User: My target is the two-component system response regulator NreC from Mucilaginibacter.

Target sequence: MYTEKVRTFTKREMEVLDLIGEGFSSKQIAGKLFISINTVETHRRHMLEKMEVKNSMQLIRRATHALLLTESGF

Starting nanobody: QVQLVESGGGVVQPGRSLRLSCAASGFTFKYKVMGWYRQAPGKQRELVAYIDIGEDFPRYADSVKGRFTISRDNSKNTMYLQMNSLKPEDTAVYYCARYKGITRRSFYWGQGTQVTVSS

Co-folded model of the target and the binder:
């Protein structure tokens, strides 16, 4: 189920997700991707909605399970 | 630059305990998803345990639940794996890992520390 939800992430959302996971702020992400901070926040909000979570910590936790941990038998 | 250095491995008898340490440098430790992986001879590397950025929900492979405990000390930039009730099946090289790119399935890795459980 969660792997199917992560598959609906756009390429830009995936780029933002990886940078969130590395611990960068929205300002840093905006700089790295050459987009506005507001655009980064919009991507973040869309991912939160798709994964039905409340914040970036939960987003990374849920996405980690969906993308990394299902292959290792968790 | 990111560095991860494991220590605490050794040779022990079944039923004994070991505590592994992972000393980290080159990043702010407390905001990262980190974990322990292991690789037995001839097998693929597998996730043993991880701890998320909030330290609220450690997760464990079924094979180690109840026996292993992951923790970290942010003031020392060090993550730990307490391994109790060790079994021969736990024999492996244990690696400390930090998540780098979840969509690319990439991590920073340490050099590994050998754990051998035998009679």
């Amino acid at each position: 189920m969660y792997t199917e939800k992560v598959r609906t992430f756009t390429k830009r959302e995936m780029e933002v997700l990886d940078l969130i996971g590395e611990g960068f702020s929205s300002k840093q992400i905006a700089g790295k991707l050459f987009i506005s901070i507001n655009t980064v926040e919009t991507h973040r909000r869309h991912m939160l909605e798709k994964m039905e979570v409340k914040n970036s910590m939960q987003l990374i936790r849920r996405a980690t399970h969906a993308l990394l941990l299902t292959e290792s038998g968790f | 630059q990111v560095q991860l250095v494991e220590s605490g491995g050794g040779v022990v008898q079944p039923g004994r305990s070991l505590r592994l340490s992972c000393a980290a440098s080159g990043f702010t430790f407390k905001y990262k998803v980190m974990g322990w992986y292991r690789q037995a001879p001839g097998k693929q590397r597998e996730l043993v345990a991880y701890i998320d950025i909030g330290e609220d929900f450690p997760r464990y492979a079924d094979s180690v639940k109840g026996r292993f405990t992951i923790s970290r000390d942010n003031s020392k930039n060090t993550m730990y794996l307490q391994m109790n009730s060790l079994k021969p099946e736990d024999t492996a090289v244990y690696y400390c890992a930090r998540y780098k790119g979840i969509t690319r399935r990439s991590f920073y890795w340490g050099q590994g520390t050998q754990v051998t459980v035998s009679s």

How does this binder sit on the target?

Advisor: It has no reliably predicted placement. All structures and binding effects here are computed estimates, untested by experiment. Residues are numbered sequentially along each chain, not by an antibody scheme. Each design is made from the best so far, the incumbent, and compared with it.

User: What does F57Y in CDR2 do?

Advisor: It ranks lower, so Phe57 stays. The substitution adds a hydroxyl to the ring, but neither version docks convincingly, leaving no contacts to explain the difference.

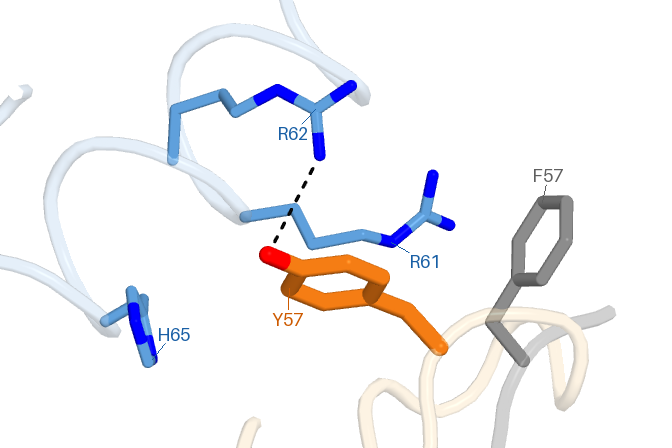
F57Y is shown with the old side chain gray, the new one orange, and target Arg61, Arg62 and His65 blue. These views use one predicted model apiece and draw its polar contacts as dashes; a bond that most other predictions lack is treated as absent in the text.

User: And T28I/K32Y in CDR1?

Advisor: This design ranks far higher and becomes the incumbent. A defined pose appears: binder Tyr32 rests against target Gly21 and hydrogen-bonds to its backbone and to Glu22, while binder Ile28 only grazes that stretch. The contacts hint at tyrosine's role, but neither substitution is tested alone.

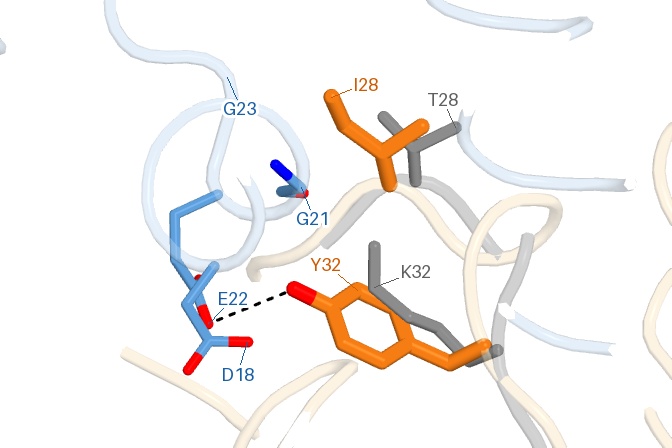
T28I/K32Y appears near target Gly21, Glu22 and Gly23, with the old binder laid onto the new pose.

User: What about Y99F in CDR3?

Advisor: The modelled interface deteriorates sharply. Binder Tyr99 only brushes target Leu68, yet removing its hydroxyl leaves the pose uncertain. That light contact doesn't explain so large a loss.

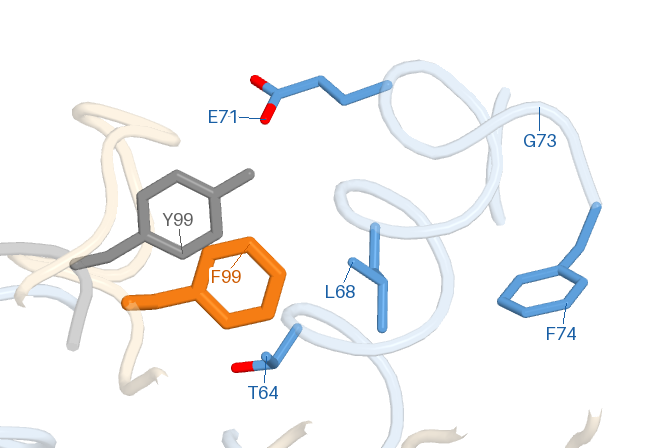
Y99F is shown with target Leu68, Glu71 and Phe74.

User: And Y99R?

Advisor: It ranks higher and is carried forward. Binder Arg99 forms a salt bridge with target Glu71, hydrogen-bonds to the Gly73 backbone and lies against Phe74. A long, positive side chain seems to suit this acidic tail. Binder Tyr50 also gains contact with Gly73, although binder Leu47 leaves Phe74 and binder Asp56 loses its salt bridge to target Arg61.

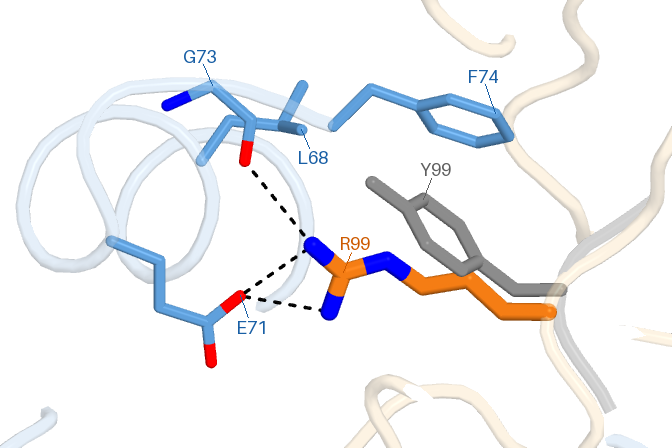
Target Glu71, Gly73 and Phe74 accompany Y99R.

User: How does G101S in CDR3 fare?

Advisor: It ranks lower. Binder Gly101 hardly meets target Asp18, whereas serine presses against it and forms a hydrogen bond. Binder Ile53 and Arg105 gain contacts too, so the contacts don't explain the decline. Perhaps the loop benefits from glycine's backbone freedom.

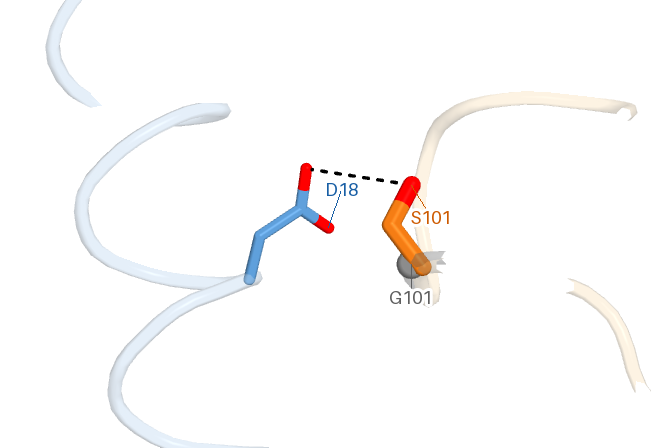
G101S is drawn beside target Asp18.

User: What happens with R105Y, also in CDR3?

Advisor: The design ranks far lower. Binder Arg105 lies along target Glu71 and pairs with its charge, while tyrosine merely skims Glu71 and Phe74. Binder Arg99 also loses its bond to target Gly73. New packing elsewhere apparently cannot replace these polar interactions.

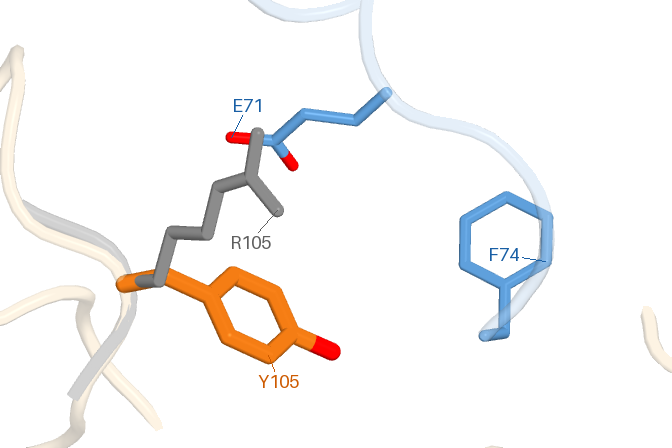
R105Y appears with target Glu71 and Phe74.

User: What about Y31S/I53P, spanning CDR1 and CDR2?

Advisor: The modelled interface deteriorates greatly. Binder Tyr31 contacts target Gly21 and Ile60, but serine keeps only Ile60. Proline trades binder Ile53's packing against target Ile60 and Arg61 for Thr64. Hydrogen bonds to target His65 and Gly73 disappear too. Poorer coverage of the helix may contribute, though neither substitution is isolated.

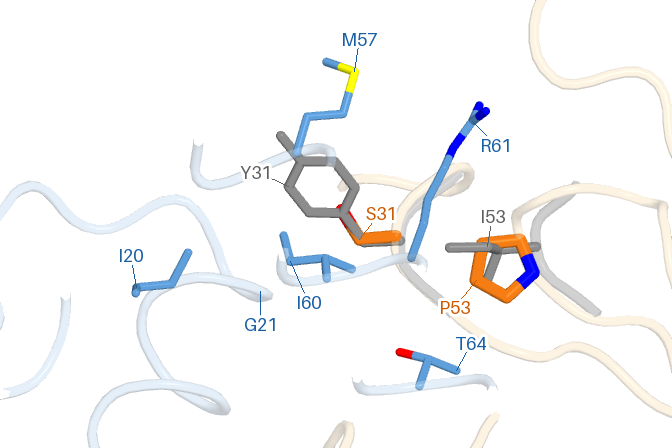
Y31S/I53P is shown with target Gly21, Ile60, Arg61 and Thr64.

User: And T103R/R104N in CDR3?

Advisor: It ranks far lower, with no dependable pose. Binder Thr103 nestles against target Met14, Leu17 and Asp18, bonding to Asp18 through both backbone and hydroxyl, while binder Arg104 scarcely reaches Asp18. Arginine may be too bulky at 103, but the substitutions' effects cannot be separated.

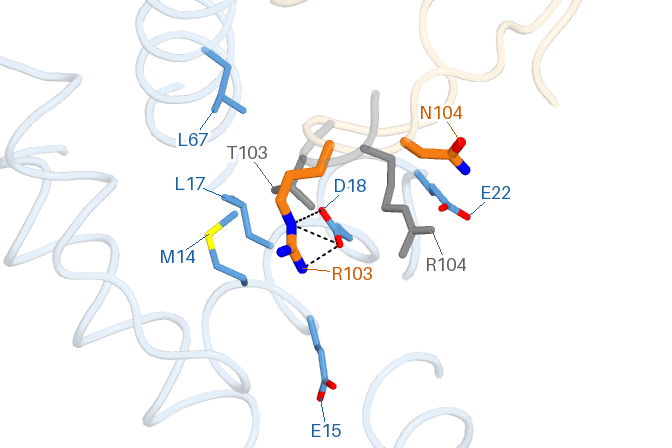
Target Met14, Leu17 and Asp18 are drawn with T103R/R104N.

User: How about D52S/K100R, in CDR2 and CDR3?

Advisor: This one ranks lower. Binder Asp52 hydrogen-bonds to target His65, whereas the shorter serine only brushes Thr64 and Leu68. Either residue at binder position 100 just grazes target Glu22. Losing the His65 bond, along with binder Arg99's bond to target Gly73, plausibly accounts for the drop.

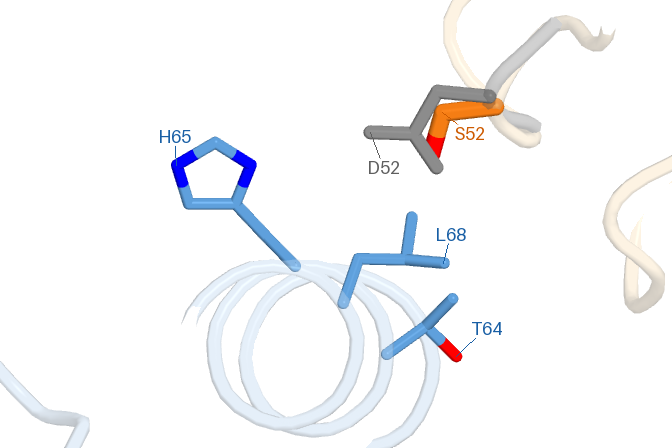
D52S appears beside target Thr64, His65 and Leu68.

User: What does V33E in CDR1 do?

Advisor: The modelled interface deteriorates severely, and the placement becomes uncertain. Binder Val33 sits against target Leu68 and Phe74, a nonpolar patch where burying a negative charge is probably costly.

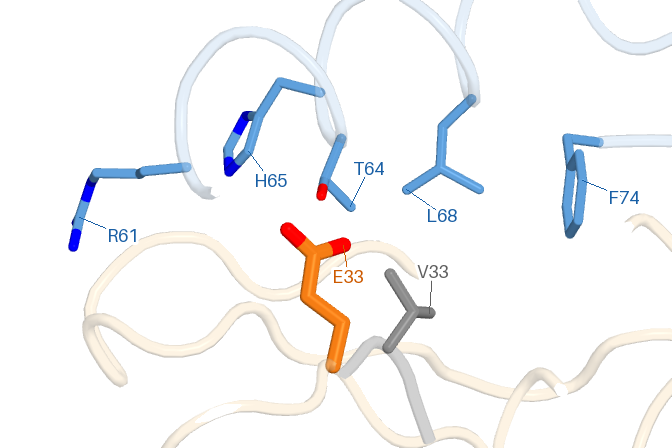
V33E is shown with target His65, Leu68 and Phe74.

User: And R98H/T103K in CDR3?

Advisor: The pair ranks far lower and has no settled pose. Binder Arg98 forms a salt bridge with target Glu22 that a shorter, mostly neutral histidine is unlikely to keep. Lysine lacks the hydroxyl that binder Thr103 offers target Asp18. Either loss could matter.

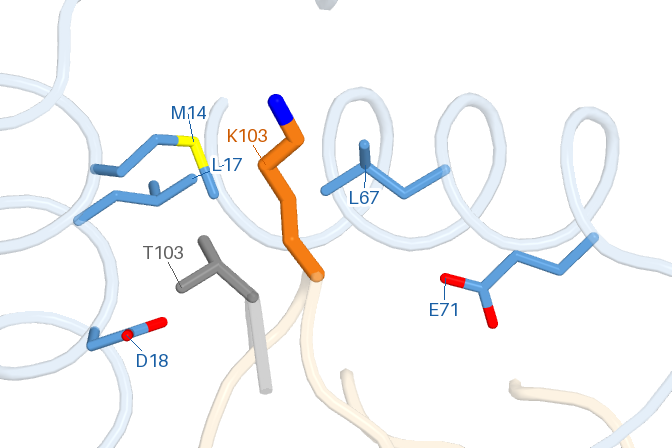
T103K is drawn with target Met14, Leu17 and Asp18.

User: What about I28W/D52N, in CDR1 and CDR2?

Advisor: It also ranks far lower, without reliable docking. Tryptophan adds bulk where binder Ile28 skims the target from Gly21 to Gly23, and asparagine removes the charge from binder Asp52, the partner of target His65. Which does the damage is unresolved.

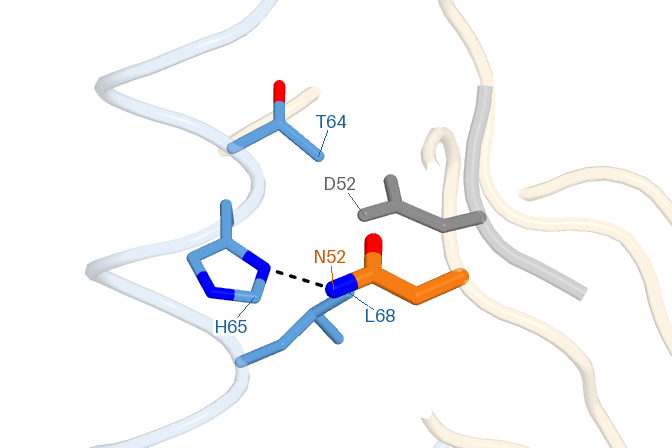
Target Thr64, His65 and Leu68 accompany D52N.

User: How does R99M/T103K in CDR3 compare?

Advisor: It ranks far lower than the incumbent, and no clear pose emerges. Methionine cannot reproduce binder Arg99's polar links to target Glu71 and Gly73, while lysine replaces the threonine bonded to target Asp18. Binder Thr103 never changes alone, so its importance remains an inference.

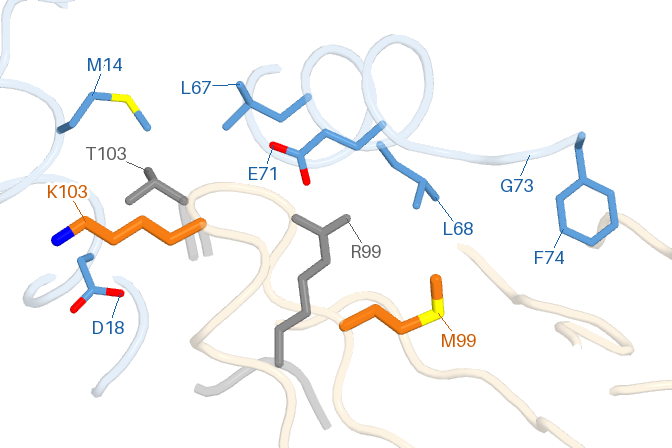
R99M/T103K appears with target Asp18, Glu71, Gly73 and Phe74.

User: And A97L, at the base of CDR3?

Advisor: The modelled interface deteriorates markedly. Both alanine and leucine touch target Phe74. With leucine, binder Leu47 gains contact with that ring, but binder Tyr37 loses it, and binder Tyr50 and Arg99 lose their hold on target Gly73. The extra bulk probably displaces the target's tail.

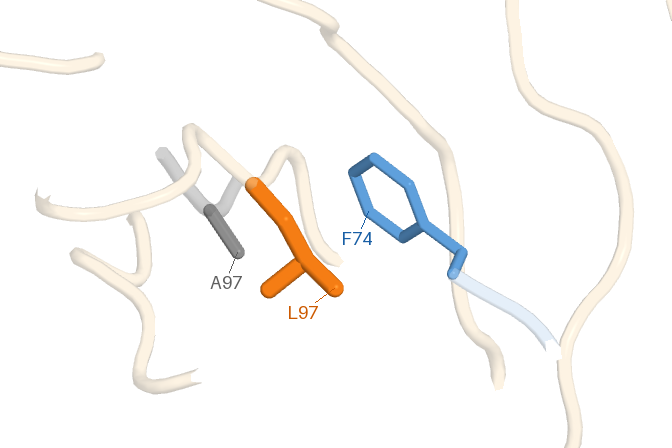
A97L is shown beside target Phe74.

User: What about A97I/I102M in the same loop?

Advisor: This design ranks far lower, and its placement is unclear. Isoleucine may crowd target Phe74 where binder Ala97 fits. Methionine replaces binder Ile102, which lies against target Leu17 and Ile60 and bonds to Asp18 through its backbone. Crowding would agree with A97L, but either substitution may contribute.

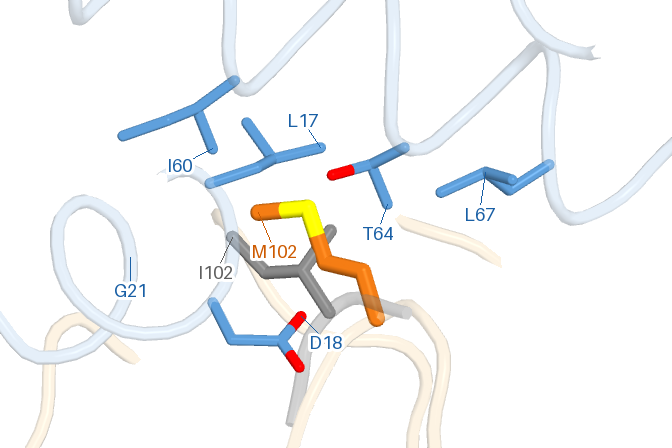
I102M is drawn with target Leu17, Asp18 and Ile60.

User: How about Y32K/G101S, in CDR1 and CDR3?

Advisor: It ranks lower. Binder Lys32 keeps the bond to target Gly21's backbone and forms a salt bridge with Glu22, but neither it nor binder Tyr31 now packs against Gly21. Binder Ser101, like glycine, only grazes target Asp18, and the bond to target Gly73 is lost despite gains elsewhere. Since G101S alone also ranks lower, lysine's effect is uncertain.

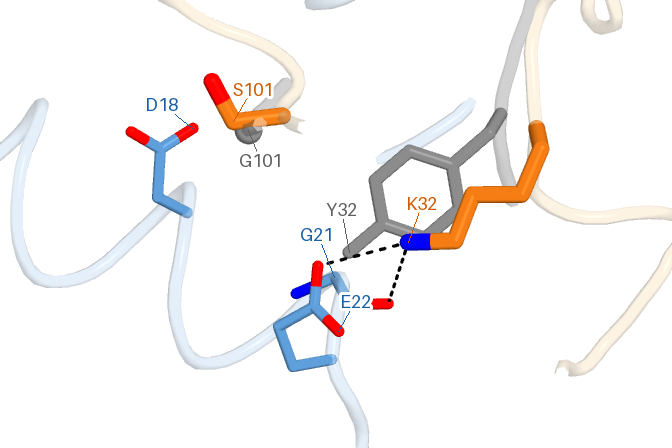
Y32K/G101S appears with target Asp18, Gly21 and Glu22.

User: What does Y31N in CDR1 do?

Advisor: The modelled interface improves, making this the incumbent. Binder Asn31 keeps tyrosine's contact with target Ile60 and replaces packing against Gly21 with a hydrogen bond to its backbone. Binder Ile102 also reaches target Thr64. The amide seems well sized to reach that backbone, a bond serine does not make in Y31S/I53P.

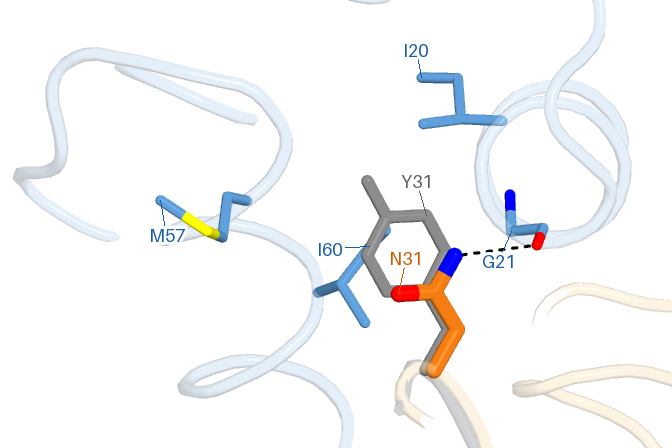
Y31N is shown with target Gly21, Met57 and Ile60.

User: Which design is best overall?

Advisor: The one carrying T28I/Y31N/K32Y/Y99R. It ranks far higher than the start and has a confidently predicted interface.

Final sequence: QVQLVESGGGVVQPGRSLRLSCAASGFIFKNYVMGWYRQAPGKQRELVAYIDIGEDFPRYADSVKGRFTISRDNSKNTMYLQMNSLKPEDTAVYYCARRKGITRRSFYWGQGTQVTVSS

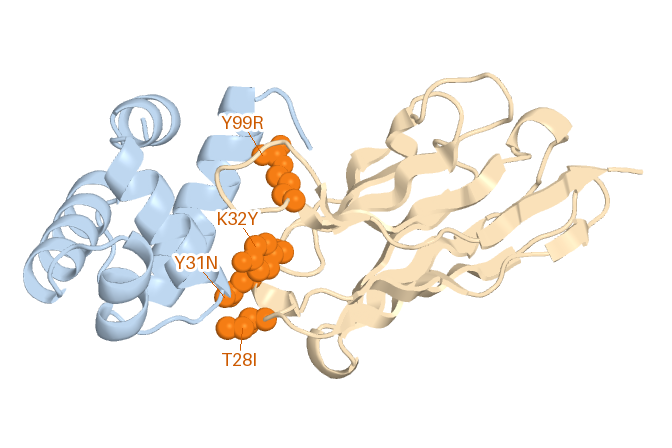
The whole final complex shows the target in pale blue and the binder in pale orange, with side chains that differ from the start as orange spheres.

User: What does this target want from a binder?

Advisor: The predictions favor polar anchors around nonpolar packing. Long, positive side chains meet the target's glutamates: binder Arg98 at Glu22, and binder Arg99 and Arg105 at Glu71. Hydrogen-bond donors, binder Asn31 and Tyr32, engage the target backbone at Gly21. Compact binder Thr103 offers a hydroxyl to target Asp18, and binder Asp52 a carboxylate to target His65.

Hydrophobic binder Val33, Ile53 and Ile102 cover the target's helices around Leu17, Ile60 and Leu68. Target Phe74 rests among the binder's aromatic Tyr37, Tyr50 and Phe107, with small Ala97 apparently leaving it room.

The predictions disfavor bulk at binder position 97, negative charge at 33, phenylalanine at 99, serine at 101 and tyrosine at 105. Paired substitutions also caution, less directly, against long, positive side chains at 103 and against replacing Asp52.